Mutations in an antibody Fv directed at an XRE family regulator

The starting design was an antibody Fv modelled against an XRE family transcriptional regulator from Priestia, or possibly one domain of it. All structures and binding effects described here, however plausible, were computed rather than measured.

Target sequence: MLWQEKAKTKLGKFLHKYDIPQSELHKWTNKYVSQTMISRMCVEKEYTPTTDKVNAILKALRKYVDNDVTYEDFWM

Starting design: VH: EVQLQQSGAELVRPGALVKLSCKASGFTITKRWIHWVKQRPEQGLEWIGWIFVVNGRTIYDPRFRGKASITADTSSNTAYLQLSSLTSEDAAVYYCATDDKGSVLSFAYWGQGTTLTVSA VL: DIQMTQSPSSLFASLGGKVTITCKASQDINDFVAWFQHKPGKGPRLLIHYTSELAPGIPSRFSGSGSGRDYSFSISNLEPEDIATYYCLQFDDVPTFGGGTKLEIK

Binder residues carry the prefix HC (heavy chain) or LC (light chain) and are numbered sequentially along each chain; unprefixed residues belong to the target. The heavy chain lay against K17, Y18 and D19 and the stretch from R62 to N67, while the light chain reached E24, K27, N30 and K63. Both chains met the aromatic residues W28 and Y64.

1. The first variant was HC N55A/HC R57Y/LC Y50N. HC N55 had hydrogen-bonded to the V65 backbone, HC R57 to the R62 and K63 backbone, and LC Y50 to E24 and W28. In summary, the prediction was a setback. HC Y57 kept its backbone bonds and added packing on Y64 and V65, but HC A55 merely rested on Y18 and LC N50 hardly reached K27. The lost hydrogen bonds may have outweighed the added packing.

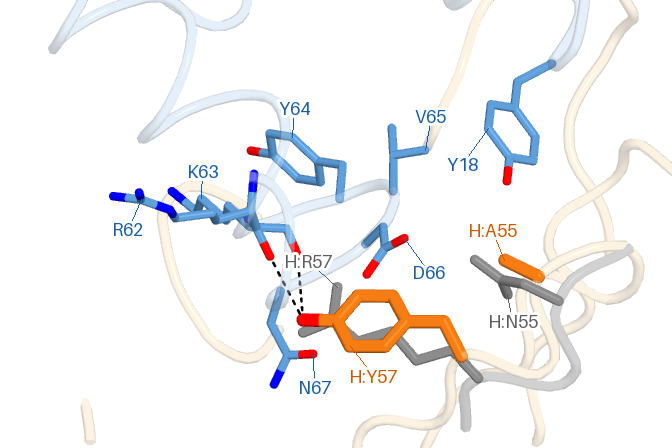
HC R57Y and HC N55A near Y18 and R62 to N67, with old side chains gray, new ones orange and target residues blue. Dashes in these pictures mark polar contacts in a single prediction; the text goes by what most predictions agree on, which may be fewer bonds.

2. HC F52V/HC S103D/LC D92E changed a ring packed on Y18 and V65, a serine grazing E24, and an aspartate salt-bridged to K63. Against the best design so far, its predicted binding was far worse. No reliable pose emerged. Lost aromatic packing or an acid placed near E24 could have contributed, but the mutations could not be separated.

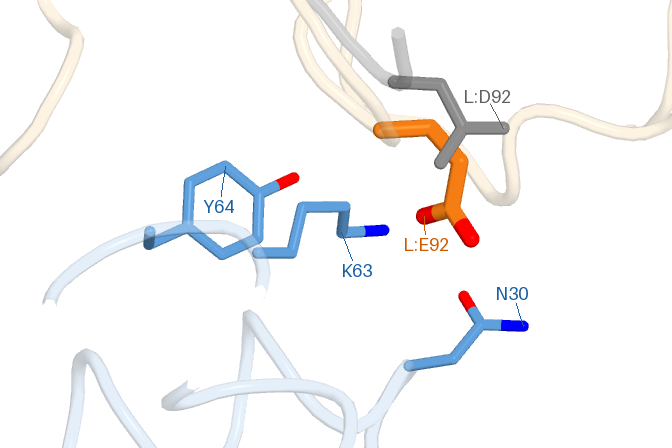
LC D92E with target N30, K63 and Y64.

3. HC K31I replaced a lysine that packed along K17 to D19, hydrogen-bonded to the K17 backbone and formed a salt bridge with D19. Per the model, it probably lowered affinity sharply. The complex could not be placed with confidence. Isoleucine can supply neither polar interaction, which suggested that the lysine anchored this edge of the site.

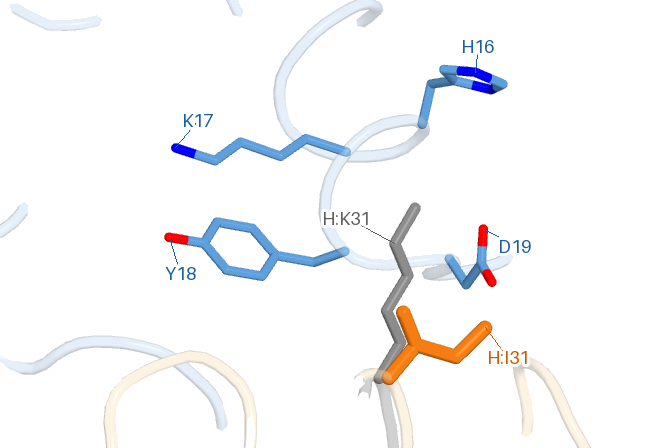
HC K31I laid onto the earlier design's pose, beside target H16 to D19.

4. HC R57G removed the side chain that bonded to the R62 and K63 backbone and lay against N67. The predicted result was a neutral change. Glycine made no lasting contact, so the arginine's interactions apparently brought little net benefit, perhaps because ordering and desolvating a long charged side chain is costly.

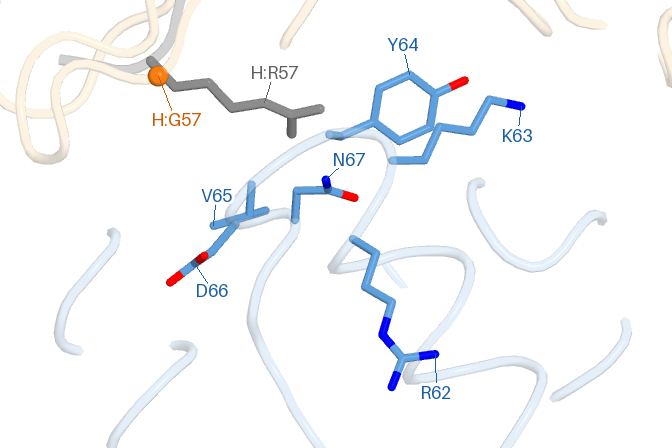
HC R57G with target R62 to N67.

5. LC Y50T exchanged the tyrosine that hydrogen-bonded to E24 and W28 and packed on K27. Its computed binding was judged far worse, and no dependable pose was found. Threonine also has a hydroxyl, but was probably too short to carry it to the same partners.

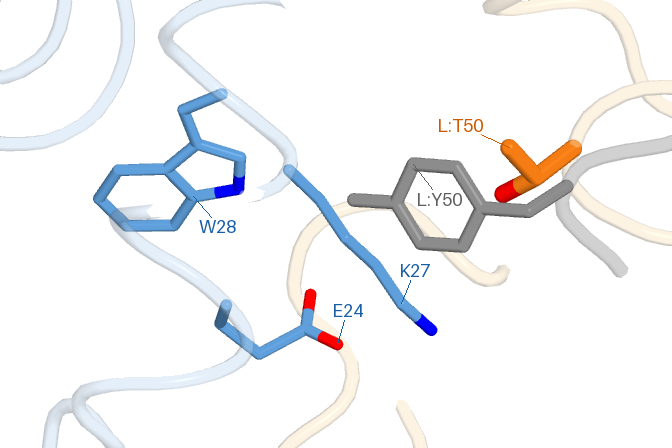
LC Y50T with target E24, K27 and W28.

6. LC Y50H put a smaller, polar ring at the same contact with E24, K27 and W28. The model indicated lower affinity. Histidine still packed on K27 but made neither hydrogen bond, and HC L105 lost its packing on W28. A ring seemed to preserve part of the tyrosine's role, though without its reach.

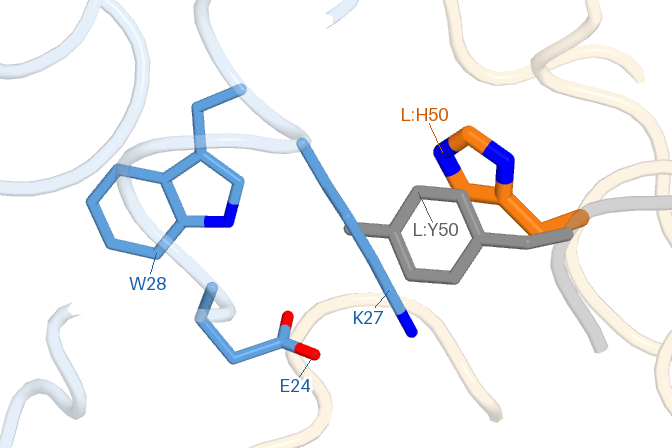
LC Y50H with target E24, K27 and W28.

7. HC L105V/LC F32L/LC F91S altered residues that respectively packed on W28 and Y64, packed on K27 and W28, and made a backbone hydrogen bond to Y64. The prediction amounted to a large setback. LC S91 kept that bond, but neither HC V105 nor LC L32 packed on W28, and LC Y50 lost its hydrogen bonds. Together, the smaller side chains probably loosened the fit around W28.

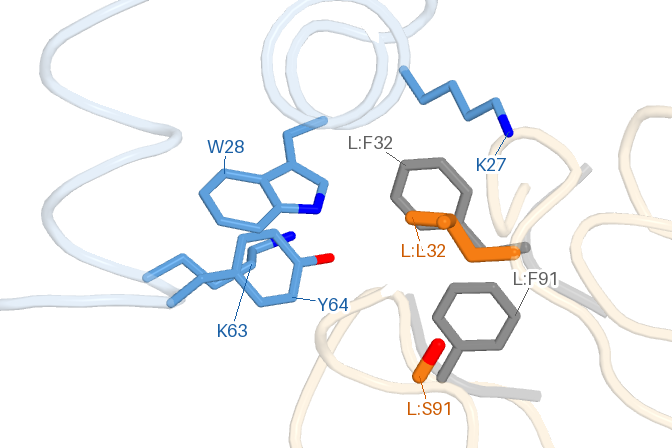
LC F32L and LC F91S with target K27, W28, K63 and Y64.

8. In HC W33L/HC R57H/HC I59L, the tryptophan had packed on W28 and bonded to the Y64 backbone, the arginine had bonded to the R62 and K63 backbone, and the isoleucine had only brushed K63. Predicted binding fell far below the best design so far, with no trustworthy pose. Since the arginine had been dispensable, losing the tryptophan was a plausible cause, though it was not tested alone.

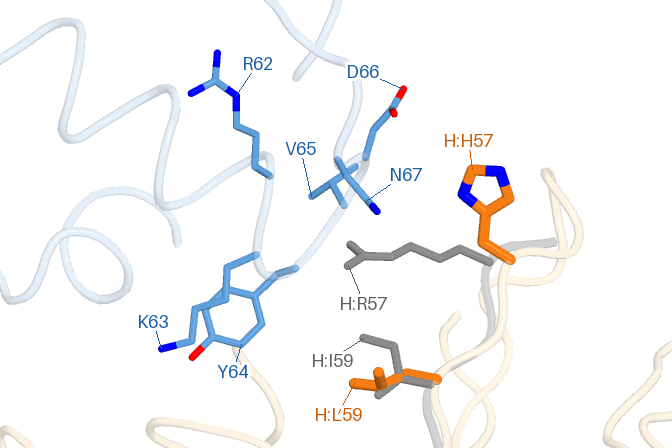
HC R57H and HC I59L laid onto the earlier design's pose, beside target R62 to N67.

9. LC F91I changed a residue that bonded to Y64 through its own backbone. According to the model, affinity probably dropped greatly, and the pose became uncertain. A backbone contact did not explain this result; the ring may have supported the surrounding loops.

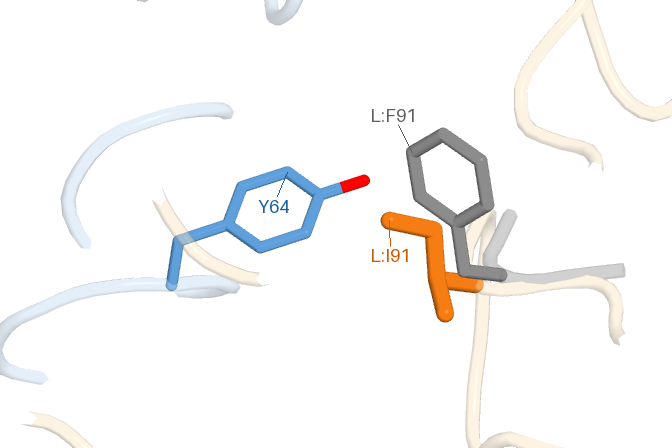
LC F91I with target Y64.

10. LC Y50L placed an aliphatic side chain where tyrosine met E24, K27 and W28. The computed outcome was a large setback, without a credible pose. As with the other substitutions here, the position appeared to need both a ring and a far-reaching hydroxyl.

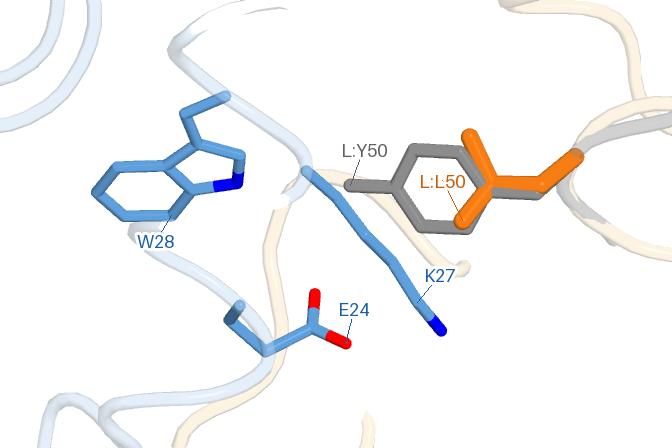
LC Y50L laid onto the earlier design's pose, beside target E24, K27 and W28.

11. HC N55F/LC N30Q/LC D92E changed the respective partners of the V65 backbone, target N30 and K63. Its predicted binding was judged far worse. Both light-chain residues kept their interactions, while HC F55 traded its hydrogen bond for packing on F14, Y18, V65 and D66. Burying an unpaired backbone group may have been costly, but the contacts did not clearly explain so large a loss.

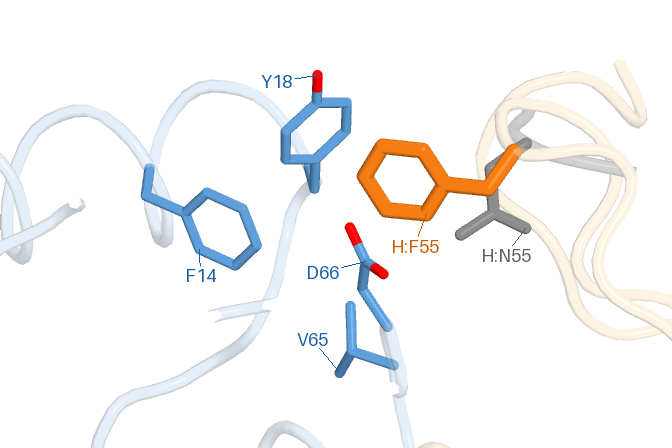
HC N55F with target F14, Y18, V65 and D66.

12. HC R57Y alone replaced the arginine that bonded to the R62 and K63 backbone and packed on N67. Per the model, it probably raised affinity, and it became the best design so far. Tyrosine kept those bonds and lay across Y64 to N67, although HC L105 and LC Y50 each lost a contact with W28. The broader packing may have supplied the gain, and the setback in variant 1 now pointed to its other mutations.

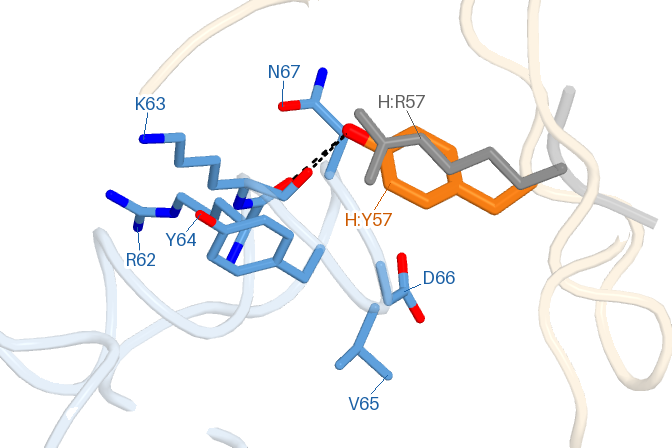
HC R57Y with target R62 to N67.

13. HC V104P, made on this new design, changed a valine packed on E24 and W28. The prediction was an improvement, and the mutation was carried forward. Proline kept both contacts and added P21; LC Y50 regained its bond to W28, and LC F32 shifted from K27 to Y64. The proline ring probably fitted this patch more fully and may have stiffened the loop.

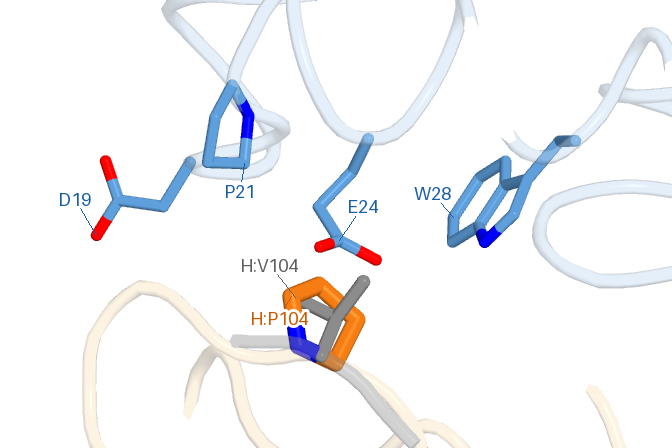
HC V104P with target D19, P21, E24 and W28.

14. HC K31A/HC W50E/LC F91W altered the lysine paired with D19, a tryptophan packed on Y64 and the residue whose backbone bonded to Y64. Computed binding was far worse than for the best design so far, and no convincing pose remained. Losing the lysine echoed variant 3, but a charge or extra bulk near Y64 could also have been responsible.

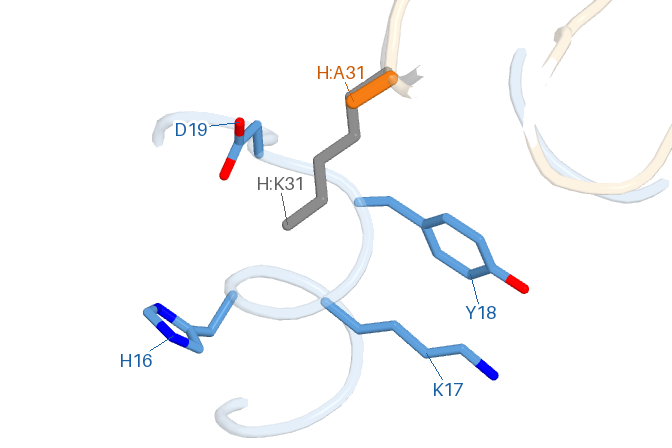
HC K31A laid onto the earlier design's pose, beside target H16 to D19.

15. HC N55T/LC Y50H/LC E53R changed the partner of the V65 backbone, the tyrosine at E24 and W28, and a glutamate salt-bridged to K27. The model suggested a steep fall in affinity. HC T55 kept its hydrogen bond, whereas LC H50 again only packed on K27. LC R53 paired with E24 but sat close to the like-charged K27, which may have compounded the histidine's shortcomings.

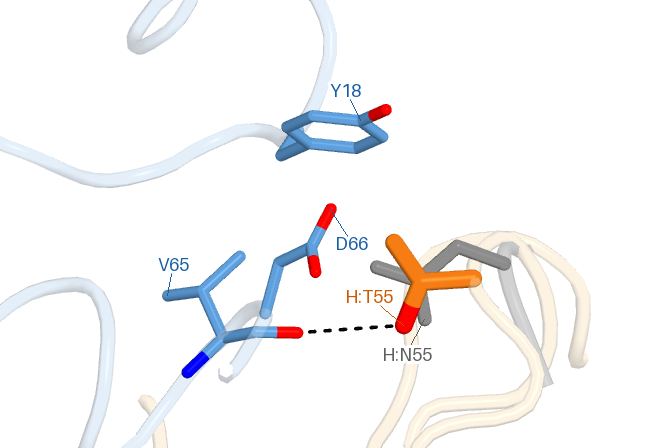
HC N55T with target Y18, V65 and D66.

16. LC F32K replaced a ring then packed on W28 and Y64. The predicted change was neutral, and it was not kept. Lysine hydrogen-bonded to the W28 backbone, target N30 and Y64, but approached K63. The new bonds seemingly just offset the lost packing and the charge repulsion.

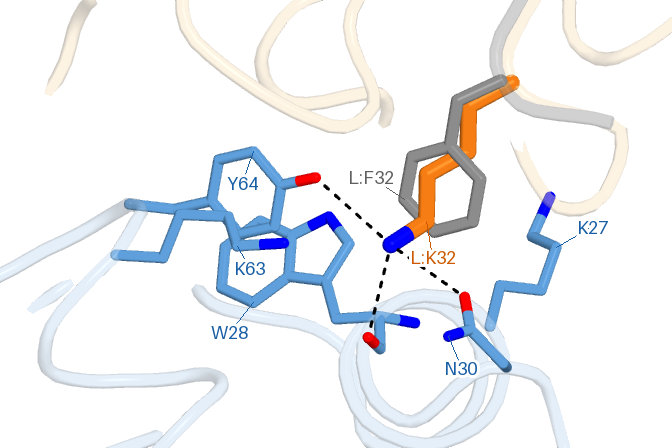
LC F32K with target K27, W28, N30, K63 and Y64.

17. HC V54A/HC Y57R/LC F32K changed residues packed respectively on Y18, on Y64 to N67, and on W28 and Y64. Its predicted binding was judged better, and it became the best design so far. HC A54 still touched Y18, HC R57 kept the backbone bonds, and LC K32 made its hydrogen bonds while also packing on W28. The contacts did not single out a cause: the lysine alone had been neutral, tyrosine had earlier outperformed arginine, and the alanine was never tested separately.

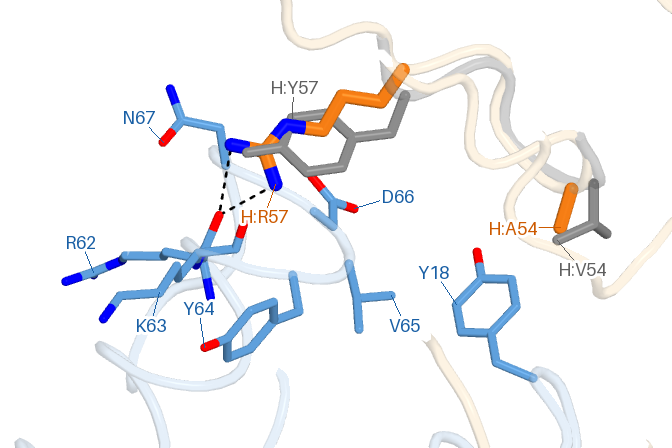
HC Y57R and HC V54A with target Y18 and R62 to N67.

This last variant was the best overall. It carried HC V54A/HC V104P/LC F32K relative to the start, with a confidently modelled interface and far better predicted binding.

Final design: VH: EVQLQQSGAELVRPGALVKLSCKASGFTITKRWIHWVKQRPEQGLEWIGWIFVANGRTIYDPRFRGKASITADTSSNTAYLQLSSLTSEDAAVYYCATDDKGSPLSFAYWGQGTTLTVSA VL: DIQMTQSPSSLFASLGGKVTITCKASQDINDKVAWFQHKPGKGPRLLIHYTSELAPGIPSRFSGSGSGRDYSFSISNLEPEDIATYYCLQFDDVPTFGGGTKLEIK

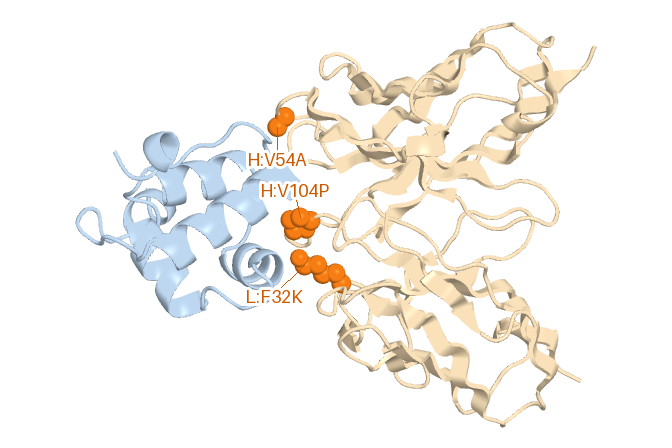
The whole final complex, with the target pale blue, the binder pale orange and side chains that differ from the start as orange spheres.

Overall, the predictions favored a binder that enclosed W28 and Y64 with large hydrophobic side chains, as HC W33, HC W50 and HC L105 did, and kept phenylalanine at LC 91. The clearest requirements were lysine at HC 31, facing K17 and D19, and tyrosine at LC 50, facing E24, K27 and W28. Proline at HC 104 suited the patch formed by P21, E24 and W28. On weaker evidence from combined mutations, the predictions also favored keeping HC F52 on Y18 and V65, HC N55 at the V65 backbone, and the acids LC E53 and LC D92 opposite K27 and K63. HC 57 and LC 32 were more permissive, accepting an aromatic or a basic side chain depending on context. The changes to avoid were removing the charge facing D19, replacing LC Y50 or LC F91, and shrinking several residues around W28 at once.